# A minibinder for a SixA phosphatase

The surface this binder covers is an exposed strand edge and a neighbouring helix face on its target, a SixA phosphatase family protein from unclassified Nocardioides.

Target sequence: MPKRTLVLMRHAKSDWSGDEPDLRRPIAKRGTLQASEAGQWLESHLPGLDFVVTSPAKRARSTWKTAGAQFSGKPIVDTDERIYTMEHGDLLAVLRGIDDDISSALMVGHNPGLDELVAQLTGEHVDMVTS

Starting 64-residue minibinder: QLFPYRSDLTVIIITADGNTKIIYFGDDKYYEAYVYDKNGNLLESYESEKDDKDKLFEFKLPAQ

All structures here, and all verdicts on binding, are computed rather than measured. The binder's first strand forms backbone hydrogen bonds with target Leu6, Leu8 and Arg10, while its second lies against the helix carrying target Trp41. Each trial mutates the parent, the best binder so far.

## The chain ends and the paired strand

Problem 1: Is the binder with Phe3Gly and Gln64Tyr weaker or stronger?

Solution: Weaker, by prediction. In the parent, loop residue Phe3 rests on target Val118, and terminal Gln64 grazes target Lys3. The variant cannot be placed reliably, but losing the phenyl ring plausibly costs a hydrophobic contact.

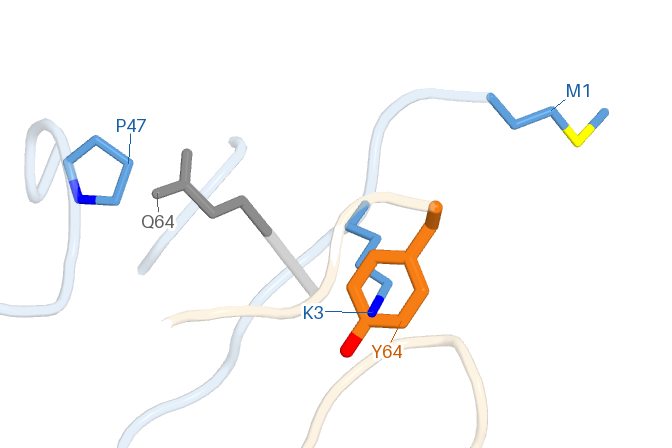
Gln64Tyr overlaid on the parent's pose, with the old side chain gray, the new orange, and target Met1, Lys3 and Pro47 blue. In every panel, a dashed line is a polar contact in that particular model; the text counts only contacts that most of the models share.

Problem 2: Is the variant with Leu2Asp and Ile13Val an upgrade or a downgrade?

Solution: A predicted downgrade. Parent Leu2 contacts target Ala119 and His125, while Ile13 meets target Val7 and Trp41. The new pose is uncertain; a charge replacing nonpolar leucine may be the trouble.

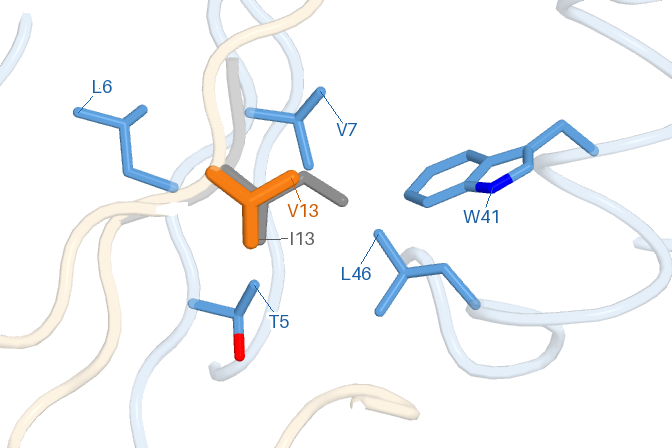
Ile13Val beside target Val7, Trp41 and Leu46.

Problem 3: Ile13Val, Leu56Met and Phe59Tyr make a better binder. Agree or disagree?

Solution: Agree, it is predicted to bind better, and becomes the parent. The pose shifts: Val13 keeps target Val7 and Trp41 and adds Leu46, and binder Ala16 gains a backbone hydrogen bond with target Arg4. Binder positions 56 and 59 lack steady contacts before and after. Extended strand pairing may explain the gain, though no mutation earns sole credit.

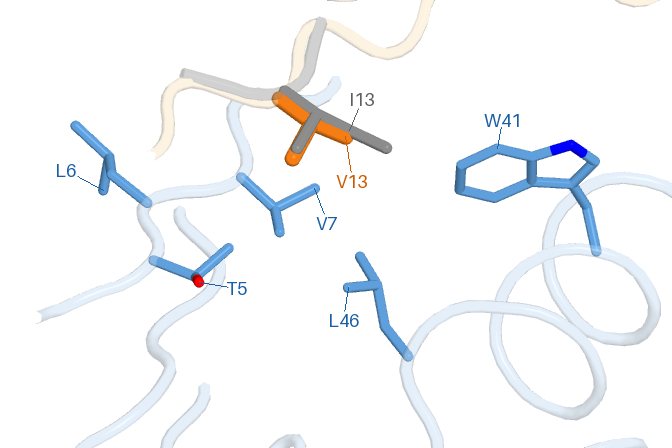
Ile13Val with target Thr5, Val7, Trp41 and Leu46.

## The flanking loops

Problem 4: Would Ser7Lys with Lys60Tyr count as affinity maturation?

Solution: No, computed affinity erodes. Binder position 7 loses its light touch on target Arg30, perhaps through charge repulsion, and binder Ala16 stops resting on target Lys3. Neither side chain at binder position 60 holds a contact.

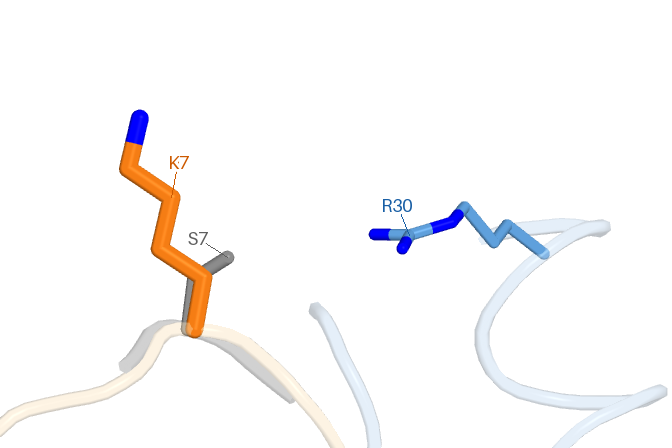
Ser7Lys and target Arg30.

Problem 5: After Tyr5Ile and Lys60Tyr, does the binder attach better?

Solution: No, it is expected to attach far less well. Neither loop position steadily touches the target in the parent, and the variant's placement is unresolved, so contacts offer no explanation.

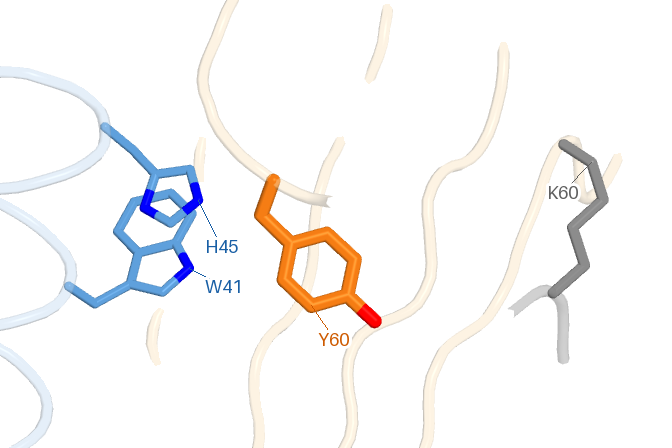
Lys60Tyr overlaid on the parent's pose, with target Trp41 and His45.

## The strands and the helix face

Problem 6: Does the variant with Thr10Phe, Phe25Tyr and Lys38Met lose affinity?

Solution: Yes, the predicted loss is large. Parent Thr10 bonds to target Arg10 through both backbone and side chain, Phe25 lies against target Glu37, Ala38 and Trp41, and Lys38 has no steady partner. No dependable pose emerges. Removing threonine's hydroxyl, or adding one to the packed ring, could be responsible.

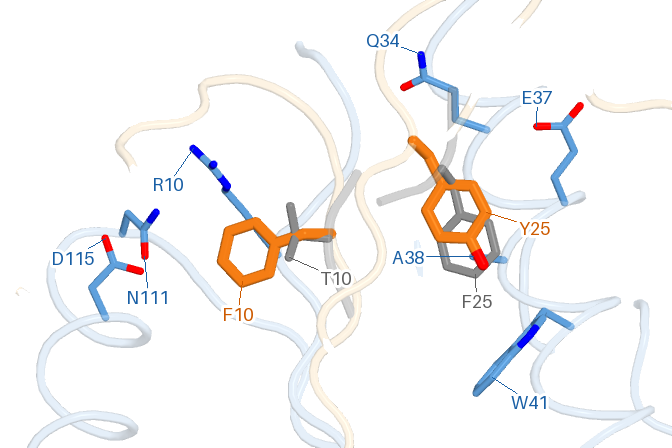
Thr10Phe and Phe25Tyr with target Arg10, Gln34, Glu37, Ala38 and Trp41.

Problem 7: Is binding weaker or stronger with Arg6Tyr, Ile14Trp and Phe25Thr?

Solution: Far weaker, as modelled. Parent Arg6 only brushes target Arg10, whereas Ile14 pairs with target Leu6 and contacts Leu121. Tryptophan may crowd that site, and threonine probably covers less helix than phenylalanine, though the new arrangement is unclear.

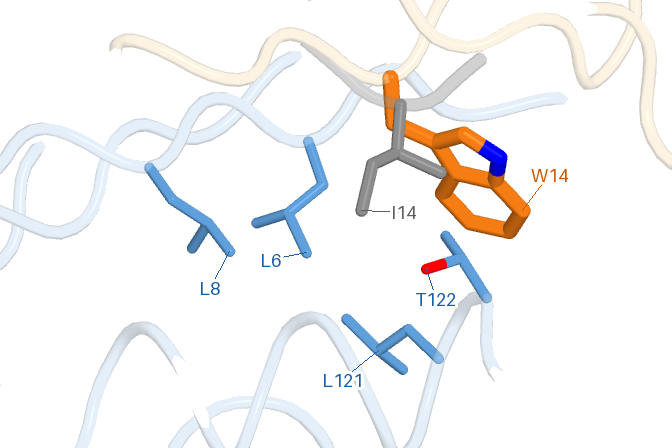
Ile14Trp overlaid on the parent's pose, with target Leu6, Leu8 and Leu121.

Problem 8: Are Ile23Gln, Lys29Tyr and Gly40His an upgrade or a downgrade?

Solution: A steep predicted downgrade. Parent Ile23 sits on target Trp41, Lys29 leans on target Glu37, and Gly40 has no lasting contact. The variant lacks a trustworthy pose. Polar glutamine may suit the indole poorly, and tyrosine removes a positive charge beside an acid.

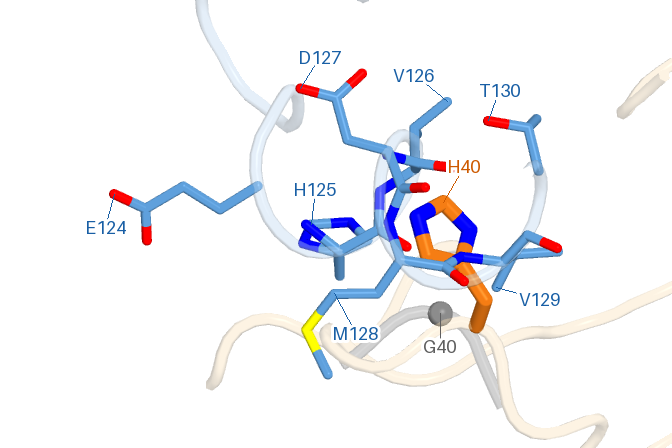
Gly40His overlaid on the parent's pose, with target Glu124 through Thr130.

Problem 9: Leu9Ala with Ile23Leu improves on the parent. Agree or disagree?

Solution: Disagree; computed binding is far worse. Parent Leu9 nestles against target Ala12, Gln34 and Ala35, and Ile23 against target Trp41. Alanine could leave a gap, and leucine's different branching could fit the ring less well, but no reliable pose confirms either.

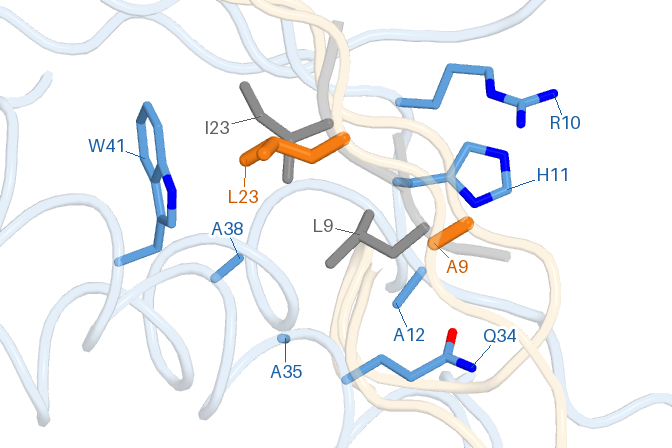
Leu9Ala and Ile23Leu overlaid on the parent's pose, with target Ala12, Gln34, Ala35 and Trp41.

## The N-terminal loop and the hairpin

Problem 10: Would Leu2Ser with Lys60Tyr mature affinity?

Solution: No, predicted affinity erodes sharply. In the current parent, neither Leu2 nor Lys60 steadily engages the target. The variant's position is uncertain, and the contacts leave this loss unexplained.

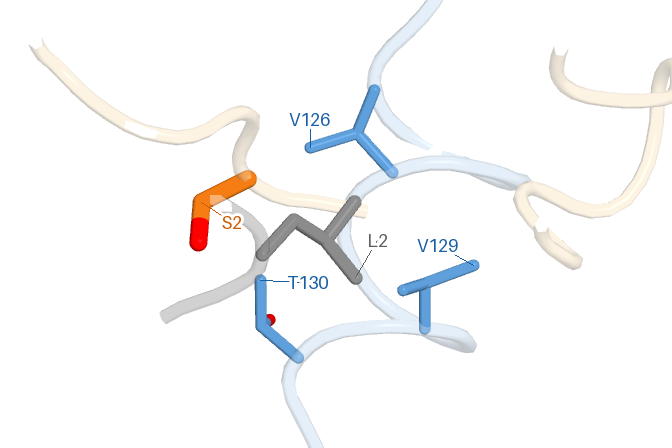
Leu2Ser overlaid on the parent's pose, with target Val126, Val129 and Thr130.

Problem 11: Does the binder attach better after Ala16Gln and Gly40Val?

Solution: No, modelled attachment is much poorer. Parent Ala16, just past the first strand, touches target Lys3 and pairs with the Arg4 backbone; binder Gly40 has no steady partner. With no clear pose, one can only suspect that glutamine is too bulky or that valine strains a glycine loop.

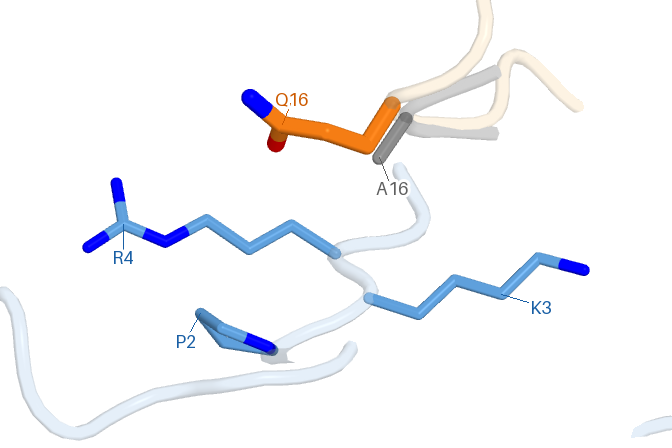
Ala16Gln beside target Pro2, Lys3 and Arg4.

Problem 12: Do Gly18Leu and Phe25Ser cost affinity?

Solution: Yes, a great deal, by prediction. Parent Gly18 holds no contact, but Phe25 covers target Glu37, Ala38 and Trp41. Small, polar serine probably cannot replace that ring, although the variant's geometry is unresolved.

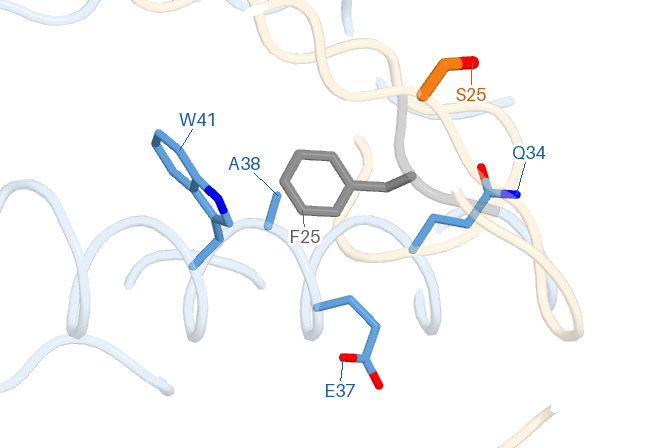
Phe25Ser overlaid on the parent's pose, with target Gln34, Glu37, Ala38 and Trp41.

Problem 13: Weaker or stronger: the binder with Ile12Lys, Ala16Tyr and Gly40Thr?

Solution: Much weaker, as computed. Parent Ile12 pairs with target Leu8 and contacts Val118, Ala16 meets target Lys3 and Arg4, and Gly40 lacks a partner. The variant cannot be placed with certainty. Lysine may bury a charge in a nonpolar patch, and tyrosine may crowd the turn.

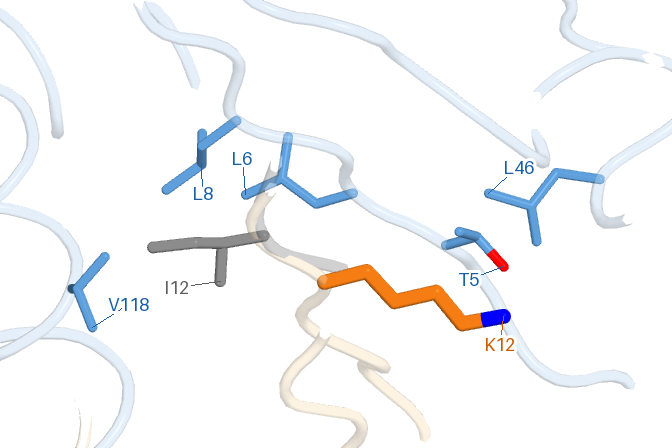
Ile12Lys with target Leu6, Leu8 and Val118.

Problem 14: Is Tyr5Ile with Ala16Ser an upgrade or a downgrade?

Solution: A predicted upgrade, and both mutations carry forward. Ser16 keeps the backbone pairing with target Arg4, adds a side-chain hydrogen bond to that backbone, and rests against Arg4 instead of Lys3. Binder Thr15 gains contact with target Thr5. Binder position 5 stays without a partner, so the small hydroxyl seems the likelier contributor, though it is not tested alone.

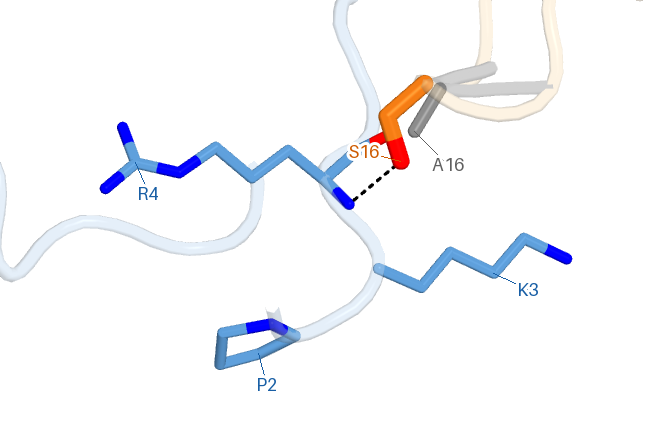
Ala16Ser beside target Pro2, Lys3 and Arg4.

## The binder's C-terminal region

Problem 15: Glu47Lys with Lys60Tyr beats the parent. Agree or disagree?

Solution: Disagree; it is predicted to bind far worse. Binder position 47, on the fourth strand, has no steady contact either way. The pose shifts, and Tyr60 newly skims target Trp41 and His45. Binder Leu9 gains target Ala38, but binder Tyr31 loses target Trp41, possibly a poor trade.

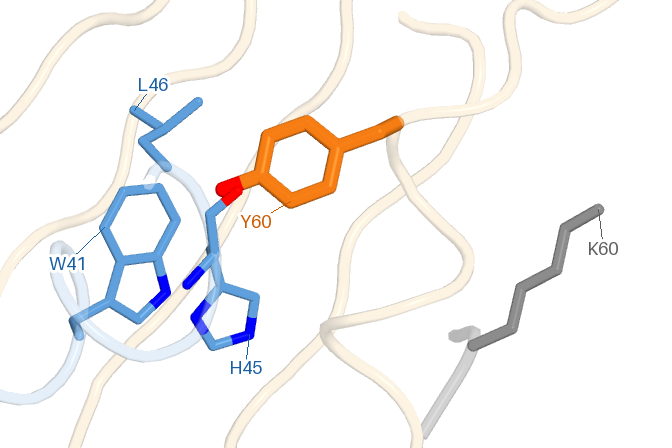
Lys60Tyr with target Trp41, His45 and Leu46, the parent overlaid on the new pose.

Problem 16: Would Asp54Lys with Phe57Asn be an affinity-maturing change?

Solution: Yes, computed affinity rises, and both mutations are kept. Unlike the aspartate, Lys54 touches and hydrogen-bonds to target Gln40, plausibly through its longer reach; binder position 57 remains without steady contact. Binder Tyr30 gains contacts with target Glu37 and Gln40 and a bond to the Trp41 backbone, while binder Lys29 releases target Glu37. Either mutation could drive this rearrangement.

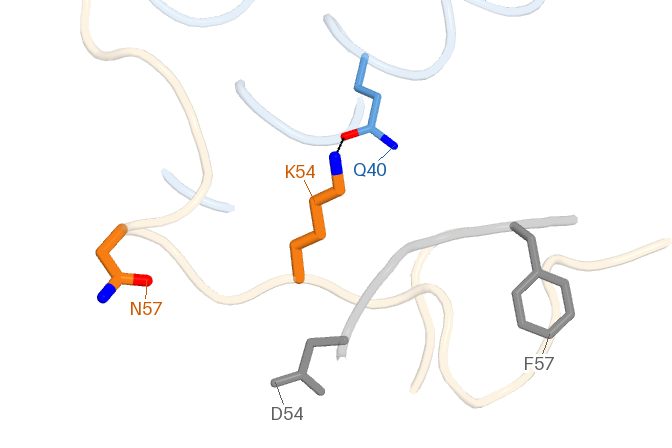
Asp54Lys and Phe57Asn with target Gln40, the parent overlaid on the new pose.

## The whole interface

The best design comes from trial 16 and is predicted to bind far better than the start. It carries Tyr5Ile, Ile13Val, Ala16Ser, Asp54Lys, Leu56Met, Phe57Asn and Phe59Tyr.

Final sequence: QLFPIRSDLTVIVITSDGNTKIIYFGDDKYYEAYVYDKNGNLLESYESEKDDKKKMNEYKLPAQ

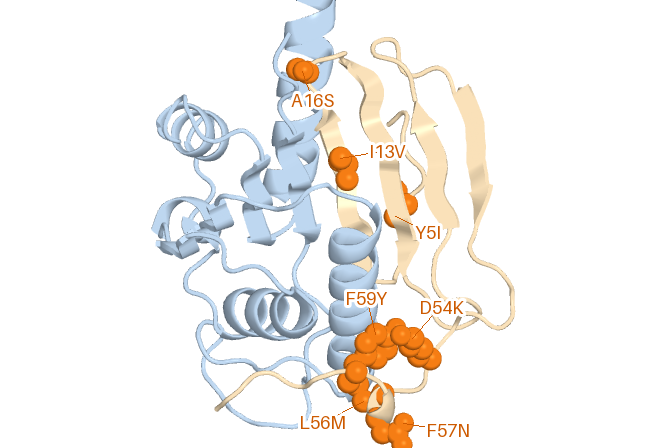
The final complex, with the target pale blue, the binder pale orange, and side chains that differ from the start as orange spheres.

The predictions favor a binder whose positions 10, 12, 14 and 16 pair with the backbone of target Arg10, Leu8, Leu6 and Arg4. Along that binder strand they favor aliphatic side chains at 9 and 11 through 14, threonine at 10, and a small hydrogen-bonding residue at 16. The target helix appears to suit hydrophobic cover around Trp41, supplied by binder Ile23, Phe25, Tyr30 and Tyr31, with binder Lys54 and Tyr59 as polar partners for target Gln40.

Because mutations always come in groups here, what to avoid is an inference. The predictions disfavor designs that shrink binder Leu9, replace Phe25 or Ile23, put charge at 12, add large side chains at 10, 14 or 16, or carry Lys60Tyr.